Antibody Fv mutants against an exonuclease domain-containing protein

The target is an exonuclease domain-containing protein from Gammaproteobacteria: MRKHPCPAIIDIEASGFGAHSYPIEIGAVNARGDRYCALIQPQPDWTHWSEQAQRIHGIARELALNSGKPARQVCAELNQFLGAITCYSDAWTHDSPWLTRLFFAGRTNPSFHLSPIELIASEDQLLCWDETKQRLQQQLAIRRHRASGDAYLIQQTYLATRQLANCPTKVAERRAAGKGL

Starting Fv, with heavy chain (HC) and light chain (LC) each numbered sequentially: VH: EVQLLESGGGLVQPGGSLRLSCAASGFTFSSREMSWVRQAPGKGLEWVSSISPSGGSTYYADSVKGRFTISRDNSKNTLYLQMNSLRAEDTAVYYCARHFGELLESGKGLDVWGQGTTVTVSS VL: QAVLTQPASLSASPGASASLTCTLRSGLIVQFIIIYWYQQKPGSPPQYLLRYLTDAHKQQGSGVPSRFSGSKDASANAGILLISGLQSEDEADYYCMIIFFGILVFGGGTKLTVL

A model of the two together, with the target as the first chain:
């Protein structure tokens, strides 16, 4: 029997998009549902900043500079929180390079791997993914574009879509998804 | 059967222009990200450009940025590469390539390649 | 400066194994990166072989023999293509590729000769 446990999730807020962008907040949720969140103090050479990204995630550059943790501390805490597991992301093309920048800046070897969530989600889960995520975001009153809330939302979306996809005989789950529960 | 068929290559002088085409068949073209990859004689592979399924996002290698334009016509199942201000170092076989289509927002490699079309930039 | 470094050539005997490396430059971390592998025979376009992130998250190309496999050496910051039970038709150029910030980067390629 193939086993798909509750996935650990990483989500990252950044200075913006593009080759010069860098992580400013990291959130994680482990398989037990515990949450980690940290604001990351920018390195001296991390000078890119998008005003549009700030309007979306609500994090001023000044806050990251003044209240962020050093990159090395965030890396150590994240290794301790996640351990030696595979962690997942629903925006892997952006989160992978941002995580790379964090760990390189922190001069720390990661204890974990990062994988796209698509590699463990079935086709049926992916077909209803966006609809389920939107419904859960409303139901859980999650403020979008903050890393730990978004990481939790992604984990809950995986679990909910797995239930919907995993049961051809559960008409109630299809009805609940259609009703917005 | 999935097929990608490039055309439009040829001999051109430095500073000249060419337009490459790639005719796609055997799959839903409008659902797939597409790329151009080139290979200079006796050299390795170099990614040139990519375009999103809708055409709304385009990406270019630094070596071609500002000179090459990738585009697509989903109604004709055709990928294009407009090459302007050609240089001798643009001499290569140009491959059309399709990206994997199974992932959400994750990066996707190339799963199908065309036969290539040859561009020679020489005076 | 090269983002991905591959040895230019490698020779091995029929029936032996070949281990082809793809080393990421400083500033990249192989644990977070999917390594794609391509084979190119003389006169032909490249063909997709496999991709490797972890043993649990890997994918073999359609029709690619199981004697081709991927792995990583984290201490060397490298992806590895292993070809076991080498056959004469495995003589080809082999390229690794990664995606970083939406751009695709190829290694320089390794010419494998089967003697």
């Amino acid at each position: 029997m193939r086993k798909h446990p509750c996935p650990a999730i990483i989500d990252i807020e950044a200075s913006g998009f593009g080759a010069h962008s860098y992580p400013i907040e990291i959130g994680a949720v482990n398989a037990r549902g515990d949450r980690y969140c940290a604001l990351i103090q920018p390195q001296p050479d991390w000078t890119h900043w998008s005003e549009q990204a700030q309007r979306i995630h609500g994090i001023a550059r000044e806050l990251a500079l003044n209240s962020g943790k050093p990159a090395r501390q965030v890396c150590a805490e994240l290794n301790q929180f996640l351990g030696a597991i595979t962690c997942y992301s629903d925006a892997w093309t952006h989160d992978s390079p941002w995580l790379t920048r964090l760990f390189f800046a922190g001069r720390t070897n990661p204890s974990f791997h990062l994988s796209p969530i698509e590699l463990i989600a079935s086709e049926d889960q992916l077909l209803c993914w966006d609809e389920t995520k939107q419904r859960l975001q409303q139901q859980l009153a999650i403020r979008r574009h903050r890393a730990s809330g978004d990481a939790y939302l992604i984990q809950q979306t995986y679990l909910a879509t797995r239930q919907l996809a995993n049961c051809p005989t559960k008409v109630a789950e299809r009805r609940a998804a259609g009703k917005g529960l | 059967e999935v097929q990608l068929l490039e055309s439009g290559g040829g001999l051109v002088q430095p500073g000249g222009s060419l337009r490459l085409s790639c005719a796609a068949s055997g799959f839903t073209f409008s659902s797939r990200e597409m790329s151009w990859v080139r290979q200079a004689p006796g050299k390795g592979l170099e990614w040139v450009s990519s375009i999103s399924p809708s055409g709304g996002s385009t990406y270019y290698a630094d070596s071609v940025k500002g000179r090459f334009t990738i585009s697509r016509d989903n109604s004709k199942n055709t990928l294009y590469l407009q090459m302007n201000s050609l240089r001798a170092e643009d001499t290569a076989v140009y491959y059309c390539a399709r990206h994997f289509g199974e992932l959400l927002e994750s990066g996707k490699g190339l799963d199908v390649w065309g036969q290539g079309t040859t561009v020679t930039v020489s005076s | 400066q090269a983002v991905l470094t591959q040895p230019a050539s490698l020779s091995a005997s029929p029936g032996a194994s070949a281990s082809l490396t793809c080393t990421l430059r400083s500033g990249l971390i192989v644990q977070f990166i999917i390594i794609y592998w391509y084979q190119q025979k003389p006169g032909s376009p490249p063909q997709y072989l496999l991709r490797y992130l972890t043993d649990a998250h890997k994918q073999q190309g359609s029709g690619v023999p199981s004697r081709f496999s991927g792995s990583k050496d984290a201490s060397a910051n490298a992806g590895i293509l292993l070809i076991s039970g080498l056959q004469s038709e495995d003589e080809a150029d082999y390229y690794c590729m990664i995606i970083f910030f939406g751009i695709l980067v190829f290694g320089g390629g390794t010419k494998l000769t089967v003697l």

Every structure here, and every gain, loss or tie in binding, is computed rather than measured.

The first mutant is HC G107L, with the starting Fv as the reference. This CDR-H3 glycine only grazes target W92 and T93. Bottom line on HC G107L: much poorer predicted binding. The mutant has no reliable bound model, so the cause is uncertain. In this sequence background, the loop may struggle to accommodate a leucine.

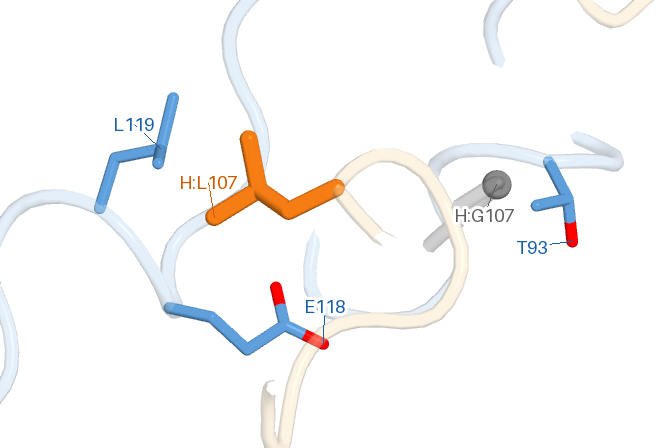
HC G107L laid onto the reference pose near target T93, E118 and L119, with the old side chain gray, the new one orange and target residues blue. Throughout, dashed lines are the polar contacts of just the one model drawn; the text goes by what most predictions agree on, which may be fewer bonds.

Next is HC L110M + LC Q31H + LC F101G. HC L110 in CDR-H3 makes no lasting contact, and LC Q31 in CDR-L1 rests on target P110 and H113. LC F101 in CDR-L3 nestles against target G18, A19, P97, W98 and R101. With these mutations, the predicted association with the target seems to deteriorate sharply. The complex is too uncertain to read. Losing the phenyl ring is the most drastic change, but this mutant alone cannot assign blame.

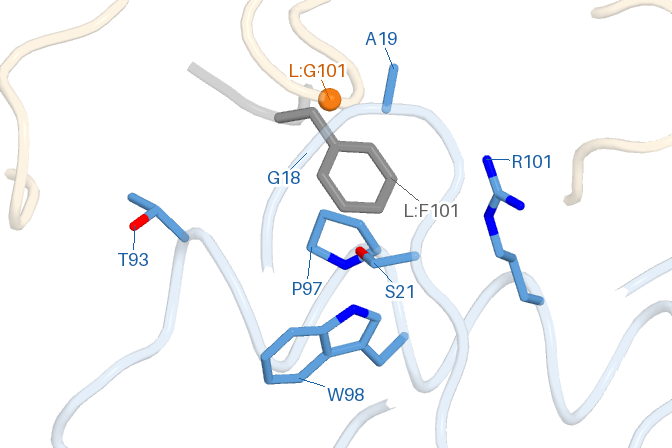
LC F101G with target G18, A19, P97, W98 and R101.

LC F101Y adds a hydroxyl to the ring lying between the target's G18–A19 loop and the helix bearing P97, W98 and R101. For this binder, LC F101Y is predicted to hinder binding severely. No dependable pose emerges. Aromatic character is apparently not enough: the site may lack room for the hydroxyl, or bury it without a hydrogen-bond partner.

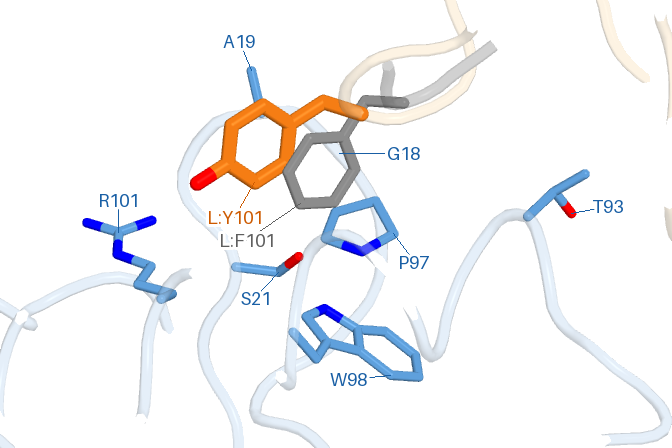
LC F101Y beside target A19, S21, P97, W98 and R101.

LC F101G alone removes the side chain from that same niche around target P97 and W98. The mutation greatly weakens predicted binding, and the Fv cannot be placed with confidence. Lost nonpolar packing and a floppier loop are likely causes. This mutation could by itself account for the earlier triple mutant's result.

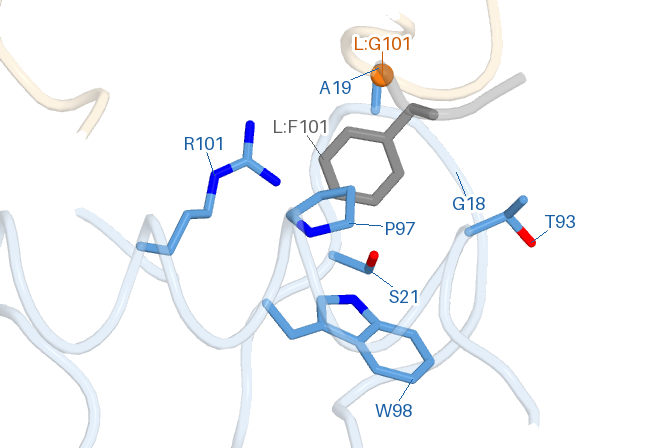
LC F101G overlaid on the reference pose, with target G18, A19, P97, W98 and R101.

LC F32V changes a CDR-L1 residue that lies against target L99, T100, F103, P110 and F112 and has a backbone hydrogen bond with target S96. The binder with LC F32V should bind the target far less avidly than the reference, by prediction. Its placement is unresolved. Valine is hydrophobic too, but probably too short to fill this largely nonpolar pocket.

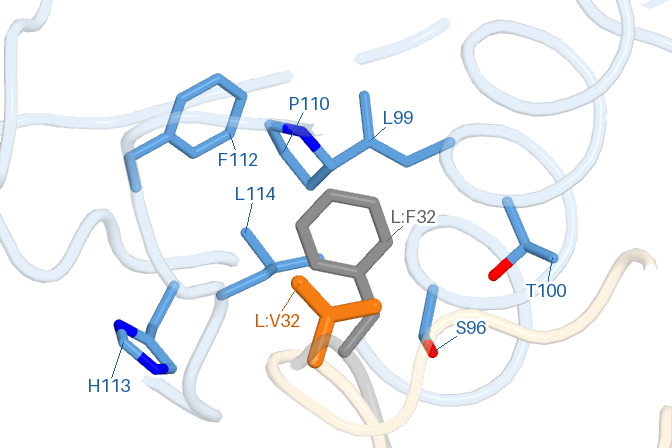
LC F32V overlaid on the reference pose, with target S96, L99, T100, P110 and F112.

HC L103I + LC F100L + LC F101G alters both CDR3 loops. HC L103 has no consistent target partner, LC F100 touches target P97 and T100, and LC F101 occupies its niche by target W98. Bottom line on this trio: far poorer computed binding. There is no trustworthy pose. Since LC F101G is so damaging alone, the other two mutations cannot be judged.

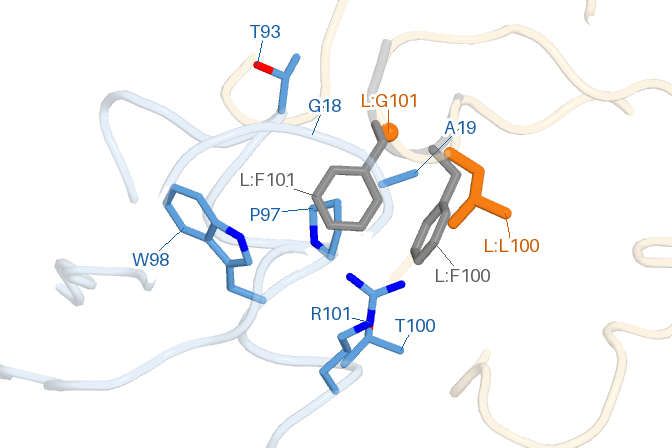
LC F100L and LC F101G laid onto the reference pose, with target P97, W98, T100 and R101.

LC I33L moves a methyl branch in a CDR-L1 residue that only brushes target W92 and S96. With LC I33L, the modelled association with the target seems to improve greatly, and this mutant becomes the reference. Leucine brushes the same residues just as lightly, so the contacts do not explain the gain. It may help seat the loop that presents neighboring LC F32.

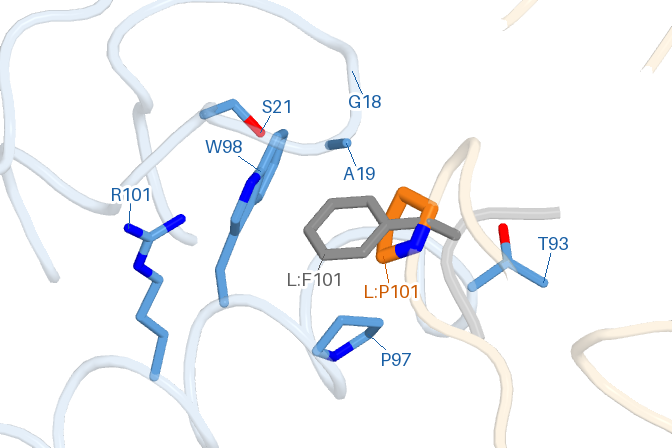
LC F101P, part of the HC L104W + HC S106H + LC F101P mutant, with target P97, W98 and R101.

That mutant, HC L104W + HC S106H + LC F101P, comes just before LC I33L in the series, so its reference is still the starting Fv. In CDR-H3, HC L104 contacts target E118, L126 and W129, and HC S106 meets target P116, while LC F101 sits by target P97 and W98. For this binder, the combination is predicted to hinder binding heavily, leaving no credible pose, and it is not kept. Proline removes the ring and constrains the backbone, while the larger HC residues may crowd the interface. Their effects cannot be separated, and only LC I33L goes forward.

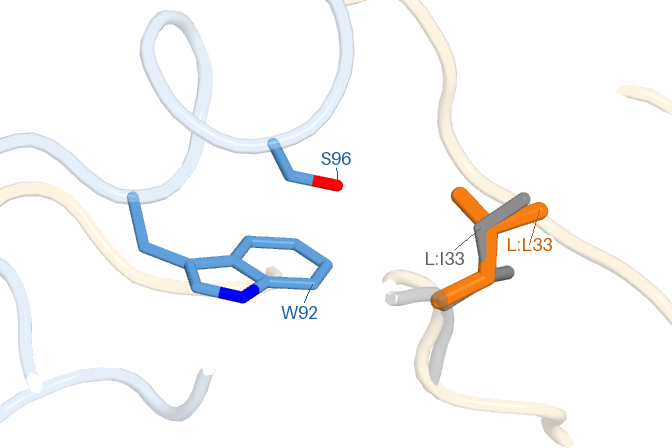
LC I33L with target W92 and S96.

HC L104M + HC E105K + LC F32V is built on the LC I33L reference. HC L104 touches target E118, L126 and W129. HC E105 contacts target A91, hydrogen-bonds to H94 and has a backbone hydrogen bond with E118, while LC F32 fills its pocket. The combination strongly weakens predicted binding. HC M104 keeps only target E118, and HC K105 trades target A91 and H94 for a salt bridge with D130. LC V32 retains target S96 and L99 and reaches L114, but loses T100, F103, P110 and F112. LC Q31 also leaves target P110. The underfilled pocket fits the result for LC F32V alone, though the HC mutations may contribute.

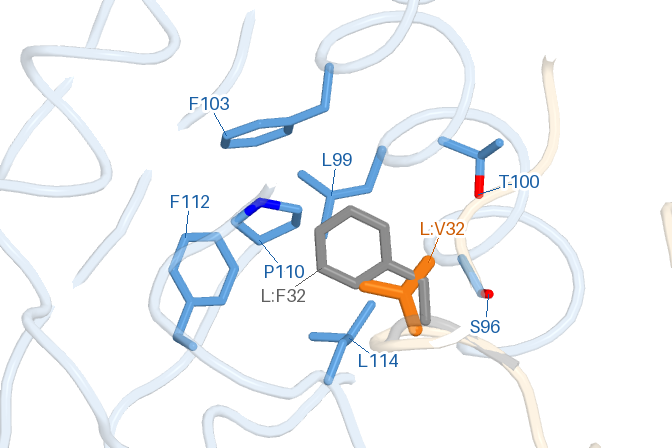
LC F32V among target S96, L99, F103, F112 and L114.

LC I29R puts a charge at a CDR-L1 position resting on target T100, F103 and P110. The binder with LC I29R is expected to bind much less avidly than the reference. The pose shifts, and the arginine only skims target W92 and H113. HC T58 and HC Y59 pick up target Q52 and F17, respectively, but LC Q31 loses its contacts and LC F32 loses its hydrogen bond. A long, charged side chain probably suits the original, mostly nonpolar patch poorly.

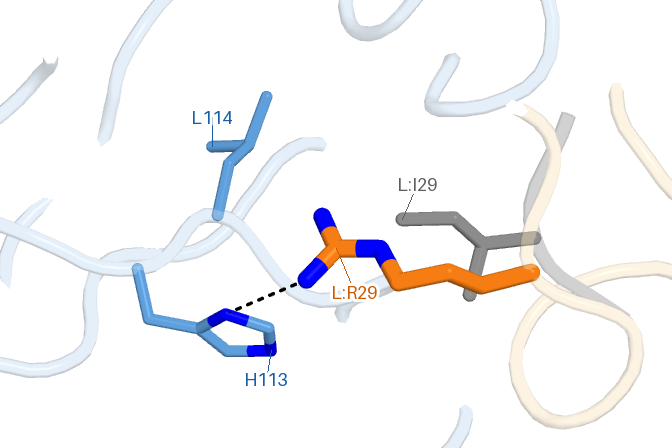
LC I29R near target H113 and L114, with the reference binder laid onto the mutant's pose.

HC E102Y + LC Q31L + LC G102D spans three loops. HC E102 in CDR-H3 grazes target E118, LC Q31 lies on target P110 and H113, and LC G102 in CDR-L3 has no stable contact. Bottom line on this set: improved predicted binding, and all three mutations join the reference. LC L31 keeps both contacts and adds a backbone-to-backbone hydrogen bond with target L114. HC Y102 has no steady partner here, and LC D102 lightly touches target H94. Elsewhere, HC S106 gains a hydrogen bond to target E118, LC F101 exchanges target G18 for H94, and LC F100 loses target T100. Leucine may settle better against the target strand, and removing HC E102 may ease repulsion from target E118, but neither effect is isolated.

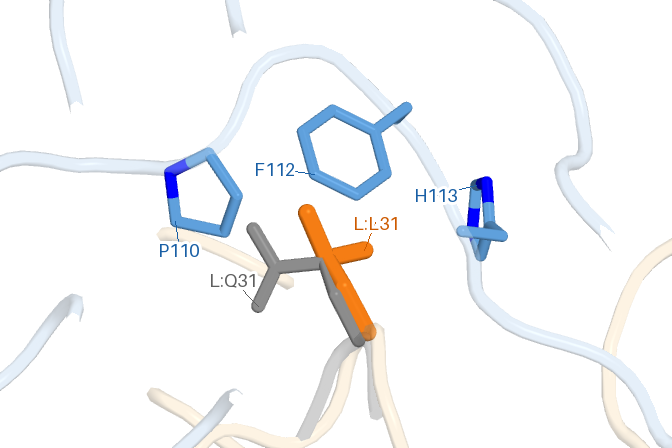
LC Q31L with target P110, F112 and H113.

HC G107L returns on this reference, where the glycine sits at the fringe of target W92, T93 and P116. With HC G107L, the computed association seems to improve, and the mutation is carried forward. The leucine packs against target L119, and HC L103 gains target L127, suggesting a broader hydrophobic contact along that helical surface. The same mutation is strongly unfavorable in the starting Fv, so the intervening changes may position or stabilize the interface enough for leucine to fit.

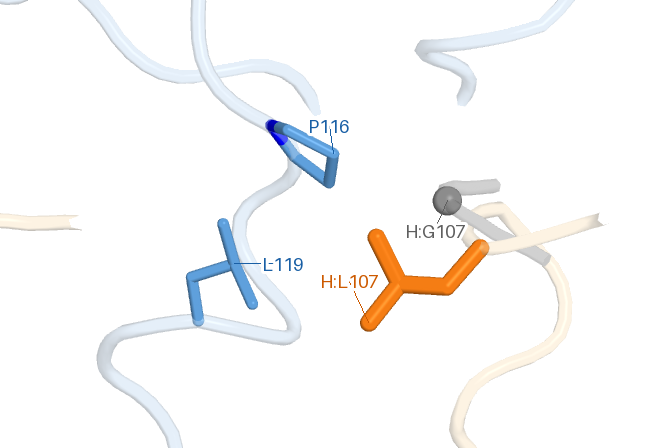
HC G107L with target P116 and L119.

LC G27W places a large ring at a CDR-L1 position in faint contact with target T100 and F104. For this binder, LC G27W is predicted to be roughly binding-neutral, and the reference stands. Tryptophan does pack against target F104. The cost of replacing a flexible glycine may offset that contact.

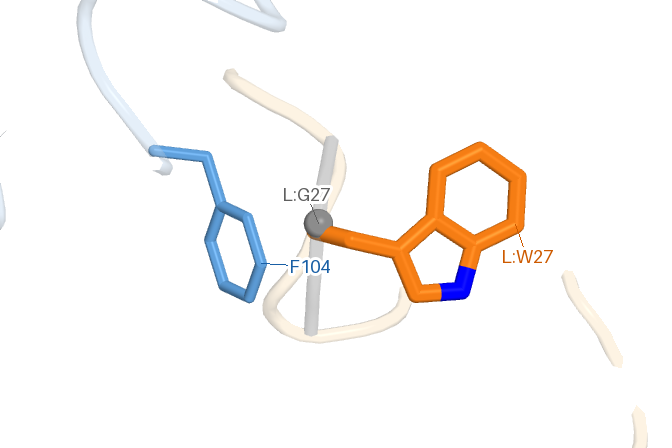
LC G27W beside target F104.

HC S31T adds a methyl to a CDR-H1 serine touching target L181. HC S31T has essentially no effect on predicted binding and is not kept. Threonine makes no persistent contact, which suggests that this touch on the target's C-terminal residue contributes little.

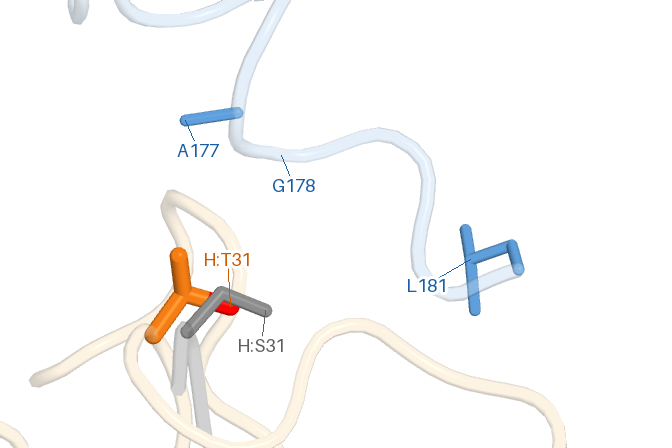
HC S31T with target A177, G178 and L181.

The best design carries HC E102Y + HC G107L + LC Q31L + LC I33L + LC G102D. It has a confidently modelled interface and is predicted to bind far better than the start: VH: EVQLLESGGGLVQPGGSLRLSCAASGFTFSSREMSWVRQAPGKGLEWVSSISPSGGSTYYADSVKGRFTISRDNSKNTLYLQMNSLRAEDTAVYYCARHFGYLLESLKGLDVWGQGTTVTVSS VL: QAVLTQPASLSASPGASASLTCTLRSGLIVLFLIIYWYQQKPGSPPQYLLRYLTDAHKQQGSGVPSRFSGSKDASANAGILLISGLQSEDEADYYCMIIFFDILVFGGGTKLTVL

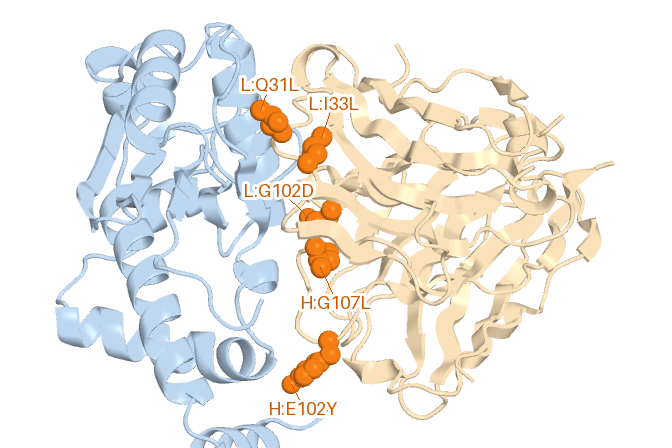
The final complex, with the target pale blue, the binder pale orange and side chains that differ from the start as orange spheres.

The predictions favor a largely hydrophobic interface anchored by two phenylalanines: LC F32 among target L99, F103, P110 and F112, and LC F101 against target P97, W98 and R101. They favor a nonpolar residue at LC 29 and leucine at LC 33, along with LC L31, HC Y102 and LC D102 as a set. Once those are present, leucine at HC 107 suits target L119, while nearby HC L103 covers target L126 and L127 and HC S106 hydrogen-bonds to target E118. They disfavor shrinking either anchor, adding a hydroxyl at LC 101 or placing arginine at LC 29, and they show no clear benefit from extra bulk at LC 27 or HC 31.